Supplementary note: mutations in a nanobody against an integron-associated effector binding protein

A tryptophan on a helix is the most distinctive feature of the site described here. The target is the integron-associated effector binding protein domain-containing protein from Listeriaceae, and the binder is a nanobody of 112 residues. All structures and binding effects reported below are computed predictions; none has been measured.

Target sequence: MKNKDIFLISETRTNNFTDPDVAVKIGGLWGQAQKYQQEGANFYGIYADYESDYKGDYTVSVASSFCPFKEAKTISIPAQKYHAFPVEKDVFATWQEIWKTELDRSYLFDYEEYSADGSIQIYIGLNT

Starting nanobody sequence: EVQLVESGGGLVQAGGSLRLSCVASGIDLSEYSLAWYRQPPGNERDWVATIEFFATNYADSVKGRFTVSRDNAKNTLYLQMNSLEPEDTATYYCWDYYLDIWGQGTLVTVSS

Folding the sequences together gives this model.
Amino acid sequence: MKNKDIFLISETRTNNFTDPDVAVKIGGLWGQAQKYQQEGANFYGIYADYESDYKGDYTVSVASSFCPFKEAKTISIPAQKYHAFPVEKDVFATWQEIWKTELDRSYLFDYEEYSADGSIQIYIGLNT
Amino acid sequence: EVQLVESGGGLVQAGGSLRLSCVASGIDLSEYSLAWYRQPPGNERDWVATIEFFATNYADSVKGRFTVSRDNAKNTLYLQMNSLEPEDTATYYCWDYYLDIWGQGTLVTVSS
Repeated sequence: MKNKDIFLISETRTNNFTDPDVAVKIGGLWGQAQKYQQEGANFYGIYADYESDYKGDYTVSVASSFCPFKEAKTISIPAQKYHAFPVEKDVFATWQEIWKTELDRSYLFDYEEYSADGSIQIYIGLNT
Repeated sequence: EVQLVESGGGLVQAGGSLRLSCVASGIDLSEYSLAWYRQPPGNERDWVATIEFFATNYADSVKGRFTVSRDNAKNTLYLQMNSLEPEDTATYYCWDYYLDIWGQGTLVTVSS
């Protein structure tokens, strides 16, 4: 696998279990991304800088395949092994499935890819 | 206070079309993913469609016939229903999974 470069729009630090504002904070990142919608663009929800596992603090970022504005920072998607989860219903339900699945997760970098064709995949980083 | 209000339901003959609306207040729809569910008479709520920020998903039973869209300027979610069948008879609800908030529903009756 090789690294993939994408462009940061916005990000925040949060926790699924202890941050009462998690939904508003994540929604705000996606709300900011709406103004950069364009034909052929992919969008990314990124989960990284994990304090520990899925129960700890993490950084959530929203990014795009096109440069959204001058001086946008680049994020490199790490070249690691990933398990792909297709989103069939919604992203929240797919994360519920992931949390129930026995995986050797690396907790380095996980991402949702919102493809220009209208599909969504969630990629979970794995050890080795 | 966050509210979702559905409208546009009614009686329609099989093969017909309807467009449902879900008007949101107290939230900015550009920041949320929303879904349509339906509850056939005497049954549980079934998932119909979800609109994410940059993608949509449909239940197999409605693919190709139903289209979900949103108008962020009007803070409104739409469900365009074409080629309606009697099996589509249900109360239709919009739902926000982040806040777990449901609308009051709008009844669609499809007659043969």

Numbering runs sequentially along each chain shown, so nanobody positions may differ from standard antibody schemes. The tryptophan is target Trp30. In the starting model, CDR2 residues Phe53 and Phe54 both lie against it, and Phe54 also reaches target Ala33, Gln34, Gln37 and Phe43. Nearby, binder Thr50 and Glu52 make hydrogen bonds to the target backbone at Lys89 and Val91. CDR3 residue Tyr97 touches target Asp90 and Phe92, while Tyr98 touches Ala23. Each candidate below is compared with the current lead, which at first is this starting design.

1. The mutation Asn57→Trp, in CDR2, is predicted to be severely damaging, and the starting design remains the current lead. Asn57 only grazes target Val87, Glu88, Lys89 and Ile120. With Trp57 the model no longer places the nanobody reliably, so there are no new contacts to compare. The bulk of tryptophan may be too much for this position.

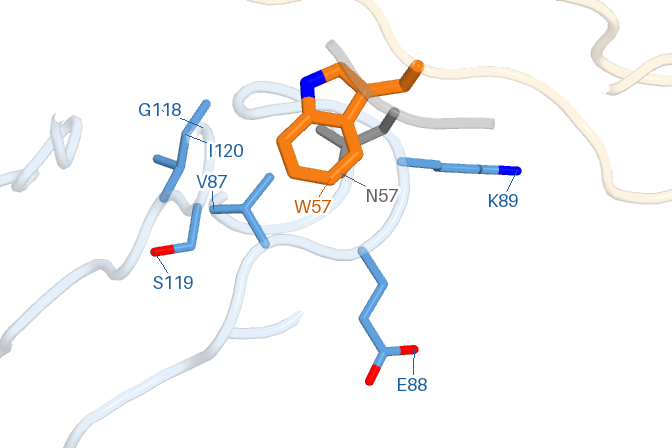
Close-up of Asn57→Trp, with the old side chain in gray, the new one in orange and target residues, including Val87, Glu88, Lys89 and Ile120, in blue. In every panel, a dashed line is a polar contact in that particular model; the discussion ignores those that don't recur across predictions.

2. The paired CDR2 mutations Glu52→Ala/Phe54→His are predicted to bind worse, and the lead is unchanged. Glu52 sits close to target Asp90, a like charge, but its side chain also hydrogen-bonds to the backbone of Val91; Ala52 loses that bond and keeps only faint contacts. His54 gives up Trp30, Ala33, Gln34 and Gln37, keeping Phe43 and gaining hydrogen bonds to the backbone of Tyr114 and Ser115. These gains probably do not repay the lost contact, though the two mutations cannot be judged separately.

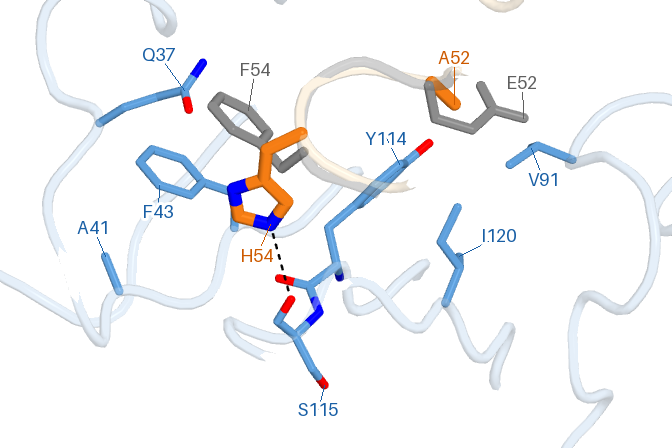
Close-up of Glu52→Ala/Phe54→His, with target residues including Gln37, Phe43, Val91, Tyr114 and Ser115.

3. The CDR3 mutation Tyr98→Thr is predicted to be tolerated, ranking about level with the current lead, which stays in place. Tyr98 touches target Ala23, and the smaller Thr98 touches it too. That shared contact is consistent with the flat result and suggests that the aromatic ring contributes little here.

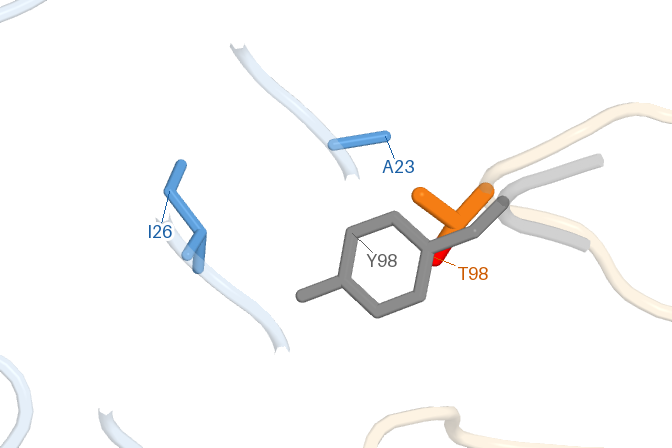
Close-up of Tyr98→Thr, with target residues Ala23 and Ile26.

4. Glu52→Lys/Tyr97→Phe, one mutation in CDR2 and one in CDR3, ranks far worse in prediction and is not carried forward. Glu52 contacts target Asp90, Val91 and Ile120, and Tyr97 contacts Asp90 and Phe92. The candidate has no dependable modelled pose, so the fate of these contacts is unknown. Lysine would bring a charge opposite to that of Asp90, but this evidently does not secure a predicted fit. Which mutation does the harm is unresolved.

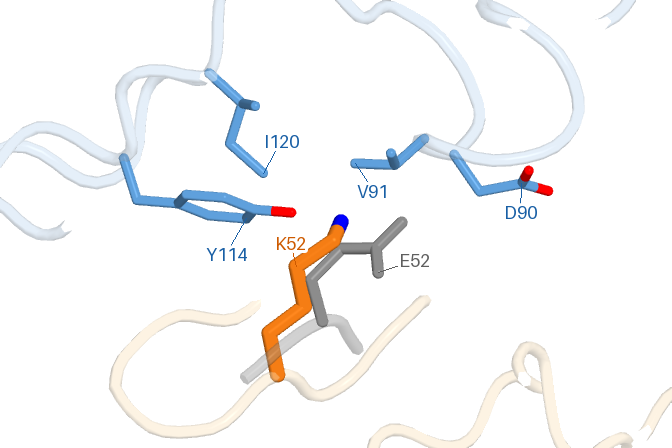
Close-up of Glu52→Lys, with target residues Asp90, Val91, Tyr114 and Ile120.

5. With Thr50→Phe in CDR2, predicted binding is far weaker, and the lead stands. The Thr50 side chain hydrogen-bonds to the backbone of target Lys89 and also touches Asp90. Phenylalanine cannot make that side-chain hydrogen bond and is much larger, either of which may explain the damage. The modelled position of the variant is too uncertain to show more.

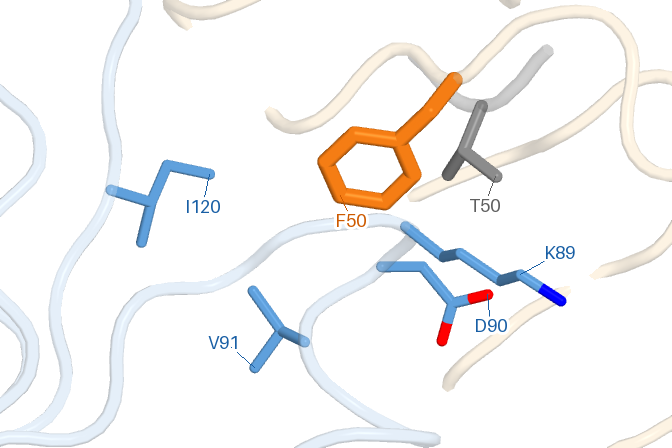
Close-up of Thr50→Phe, with target residues Lys89, Asp90, Val91 and Ile120.

6. Asn57→Tyr in CDR2 is predicted to be highly damaging, leaving the current lead as it was. Asn57 has only light contact with target Val87, Glu88, Lys89 and Ile120, and the tyrosine variant, like the tryptophan one, cannot be placed with confidence. Tyrosine carries a polar hydroxyl and tryptophan a larger ring system, so their shared bulk is the likelier problem.

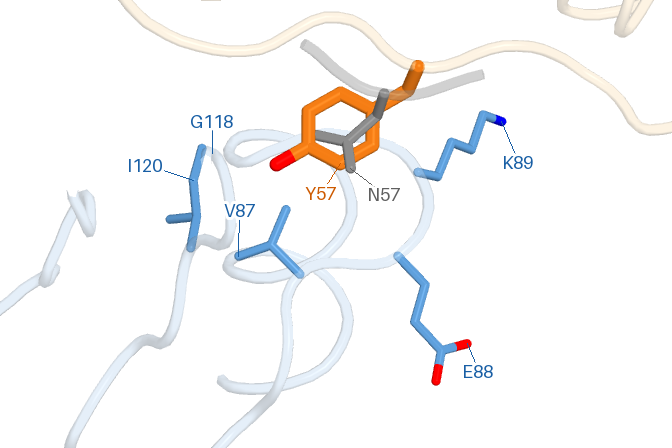
Close-up of Asn57→Tyr, with target residues Val87, Glu88, Lys89, Gly118 and Ile120.

7. Phe53→Ile/Phe54→Ser, neighbouring mutations in CDR2, are predicted to bind far worse together, and neither is kept. Phe53 rests on target Trp30; Phe54 covers Trp30, Ala33, Gln34, Gln37 and Phe43. The change removes both aromatic rings from this largely nonpolar patch, a plausible cause of the loss. Without a trustworthy pose, the effect cannot be divided between the two positions.

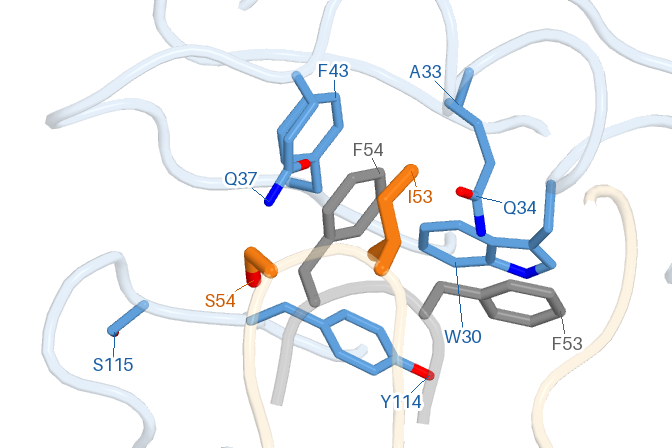
Close-up of Phe53→Ile/Phe54→Ser, with target residues including Trp30, Ala33, Gln34, Gln37 and Phe43.

8. Glu31→Ala/Thr56→His, in CDR1 and CDR2, is predicted to be advantageous, and both mutations pass into a new current lead. Glu31 touches target Gly27 and Gly28, whereas Ala31 keeps only Gly27. Thr56 merely brushes Gly118; at His56 the binder's backbone hydrogen-bonds to the backbone of Gly118, a gain that does not involve the histidine side chain. Nearby, Phe53 extends onto Ala33 and Gln34 as Phe54 withdraws from Trp30, Ala33 and Gln34. The added hydrogen bond may help, but the mutations' separate shares are unknown.

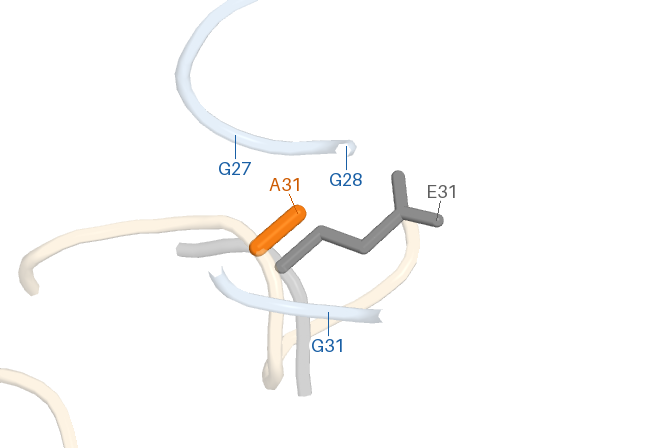
Close-up of Glu31→Ala, with target residues Gly27, Gly28 and Gly31.

9. Ser30→Gly in CDR1 leaves predicted binding essentially unchanged against the new lead, and it is not adopted. Ser30 lies against target Gln34, and Gly30, having no side chain beyond hydrogen, retains only a slight touch. The serine contact therefore seems to add little.

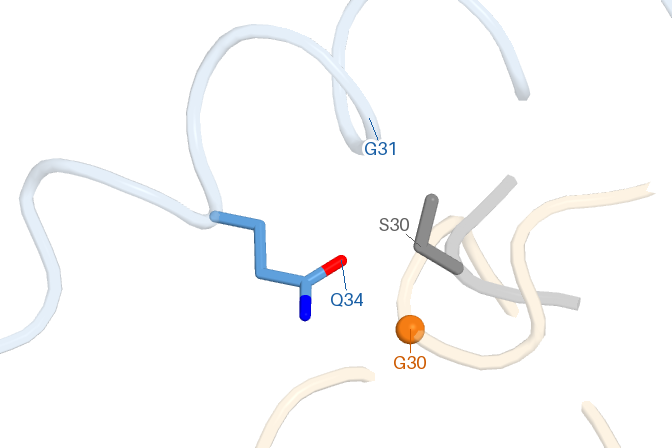
Close-up of Ser30→Gly, with target residues Gly31 and Gln34.

10. Glu52→Gln/Phe54→Thr/Tyr97→Trp, two mutations in CDR2 and one in CDR3, is predicted to bind far better, and all three join the current lead. Gln52 keeps the contacts with target Asp90, Val91 and Ile120 and the hydrogen bond to the Val91 backbone, but without the like charge beside Asp90. Thr54 retains only Gln37 from a wider set that included Phe43 and Tyr114. Trp97 keeps Phe92 and adds Ala23 and Ile26, while binder Tyr32 also gains Ile26 and Phe92. Relief of the charge clash and the broader nonpolar contact are likely contributors, though no single mutation can be credited.

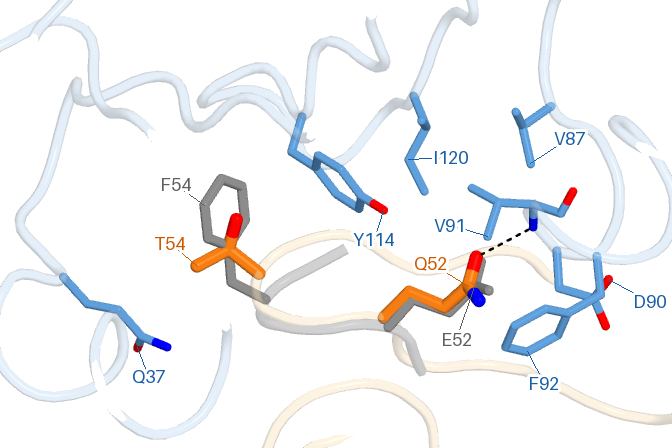
Close-up of Glu52→Gln/Phe54→Thr, with target residues including Gln37, Asp90, Val91, Phe92 and Tyr114.

11. Tyr32→Lys/Ser33→Gly/Asn57→Gly, spanning CDR1 and CDR2, ranks far worse in prediction, so the current lead is retained. Lys32 gains a salt bridge with target Glu112 and a hydrogen bond to Tyr114, but loses Ile26 and Phe92. Gly33 drops the Ser33 contact with Phe92, and Gly57 drops Glu88 and Lys89. The His56 backbone hydrogen bond and the reach of Trp97 to Ala23 and Ile26 also disappear. The new polar contacts probably cannot offset these combined losses, whose individual costs remain unknown.

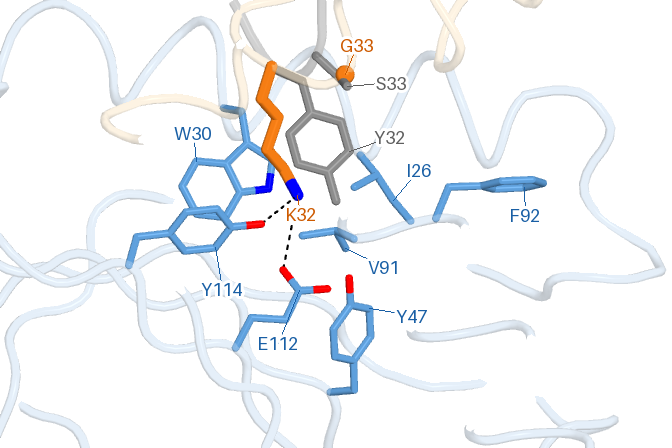
Close-up of Tyr32→Lys/Ser33→Gly, with target residues including Ile26, Trp30, Phe92, Glu112 and Tyr114.

12. Ser33→Thr/Phe53→Gly/Tyr98→Thr, one mutation in each CDR, is predicted to be strongly damaging, and the lead does not change. Ser33 touches target Phe92, Tyr98 touches Ala23 and Val24, and Phe53 now covers Trp30, Ala33, Gln34, Gln37 and Phe43. Glycine cannot supply that aromatic surface, which may account for much of the loss, but the candidate has no reliable pose and the mutations are not separated.

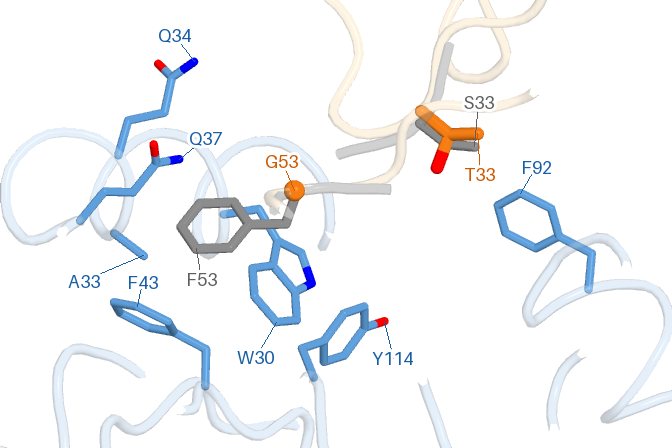
Close-up of Phe53→Gly/Ser33→Thr, the variant laid onto the earlier design's pose, with target residues including Trp30, Gln34, Phe43 and Phe92.

13. Phe53→Tyr in CDR2 makes predicted binding far weaker, and Phe53 stays. Tyr53 holds on to target Trp30, Ala33, Gln34 and Phe43, loses Gln37, and gains a side-chain hydrogen bond to the backbone of Ala33. Elsewhere, binder Tyr32 loses Ile26 and Trp30. The added hydroxyl may sit poorly in a mainly nonpolar contact, but the contacts alone do not explain so large a drop.

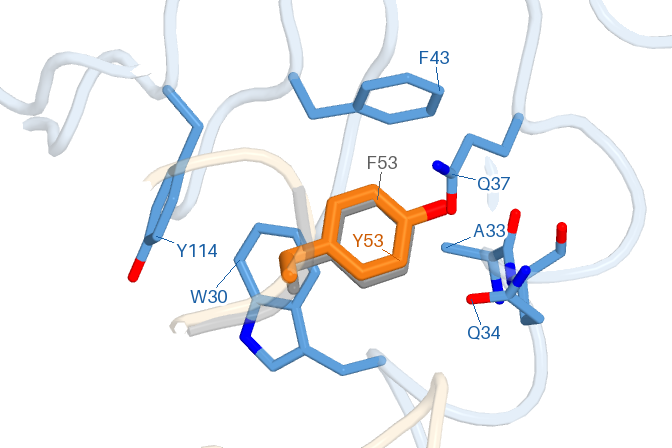
Close-up of Phe53→Tyr, with target residues including Trp30, Ala33, Gln34, Gln37 and Phe43.

14. Tyr32→Gln in CDR1 is predicted to bind worse than the current lead, which is kept. Tyr32 contacts target Ile26, Trp30 and Phe92; Gln32 has no lasting contact with the target. Trp97 also loses Ala23, although framework Tyr37 gains a hydrogen bond to Lys89. Replacing an aromatic ring with a polar, non-aromatic side chain is a reasonable explanation for the loss.

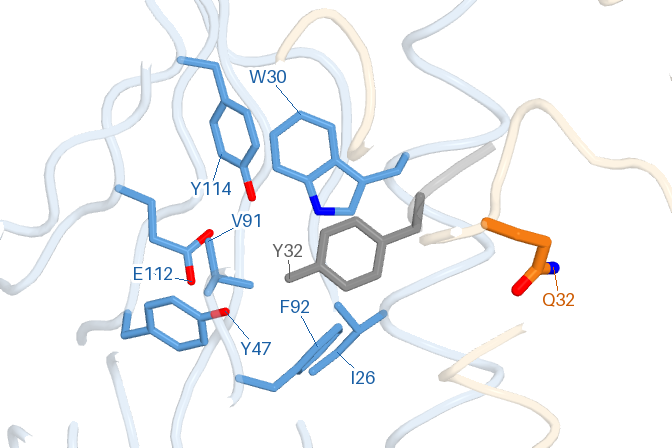
Close-up of Tyr32→Gln, with target residues including Ile26, Trp30, Phe92 and Tyr114.

15. Tyr98→Ala in CDR3 is predicted to be neutral, and the lead is not replaced. Tyr98 rests on target Ala23 and Val24, while Ala98 makes only light contact with them and Gly27. Binder Tyr32 meanwhile gains contact and a hydrogen bond with Tyr114, and Ala55 loses Gly118. The small change in ranking suggests that a large side chain is not essential at position 98.

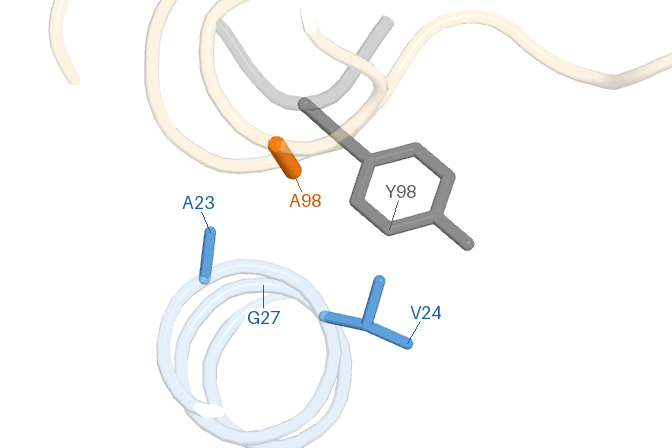
Close-up of Tyr98→Ala, with target residues Ala23, Val24 and Gly27.

16. Tyr98→Thr in CDR3, now on the improved background, is predicted to be advantageous and becomes part of the current lead. Like Ala98, Thr98 only skims target Ala23, Val24 and Gly27, and Tyr32 again gains contact and a hydrogen bond with Tyr114. Gln52 loses Ile120. Since alanine shows much the same local pattern without the gain, the contacts do not explain threonine's advantage.

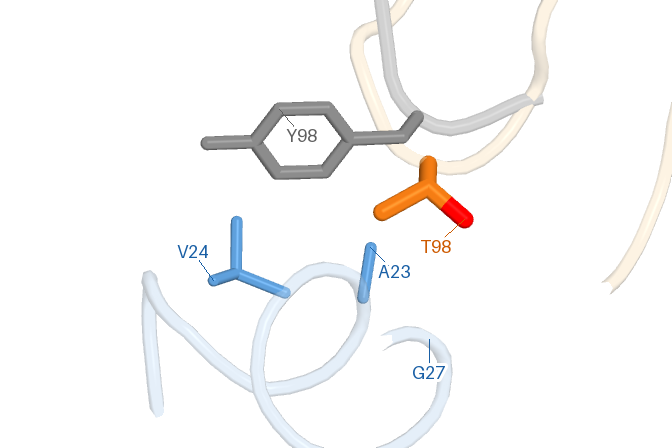
Close-up of Tyr98→Thr, with target residues Ala23, Val24 and Gly27.

The last candidate is the overall best and is predicted to bind far better than the starting design. It carries Glu31→Ala, Glu52→Gln, Phe54→Thr, Thr56→His, Tyr97→Trp and Tyr98→Thr, and its modelled interface is confident.

Final nanobody sequence: EVQLVESGGGLVQAGGSLRLSCVASGIDLSAYSLAWYRQPPGNERDWVATIQFTAHNYADSVKGRFTVSRDNAKNTLYLQMNSLEPEDTATYYCWDWTLDIWGQGTLVTVSS

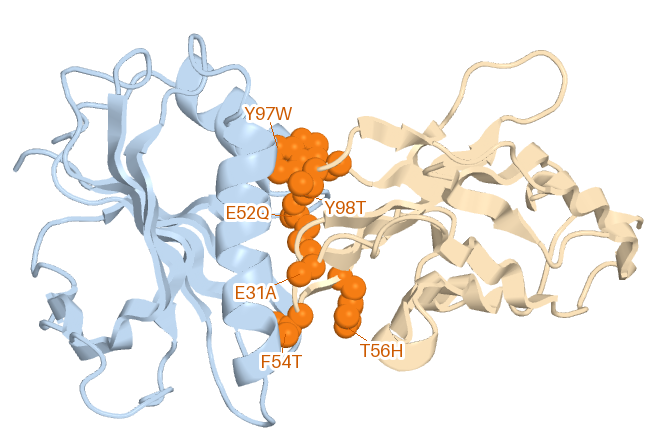
The whole final complex, with the target in pale blue, the binder in pale orange and the side chains that differ from the start as orange spheres.

What the predictions favor at this site is an aromatic core with modest, mostly uncharged surroundings. Binder Phe53 covers target Trp30 and its neighbours, and even tyrosine there is predicted to be very costly. Tyr32 serves Ile26, Trp30, Phe92 and Tyr114; glutamine weakens predicted binding, and lysine appears only in a failing combination. Trp97 extends the nonpolar contact across Ala23, Ile26 and Phe92, though its benefit is not isolated.

Around this core, position 52 appears to suit a neutral side chain that can hydrogen-bond to the Val91 backbone, as glutamine does; alanine and lysine there occur only in weaker combinations. Asn57, beside Glu88 and Lys89, is best left alone: tryptophan and tyrosine are each strongly disfavored, while glycine is tested only alongside other mutations. Thr50 should not become phenylalanine. Ser33 touches Phe92, but its replacements are never tested singly.

Other positions allow more freedom. Thr54 is acceptable in the final context, though histidine and serine accompany losses in the earlier one. Position 98 tolerates small side chains, with threonine favored in the later background, and Ser30 tolerates glycine. Ala31 and His56 are supported only as a pair, the latter through a backbone hydrogen bond to Gly118. Above all, the predictions advise against trading the aromatic contacts for new polar ones, or placing bulky rings at positions 50 and 57.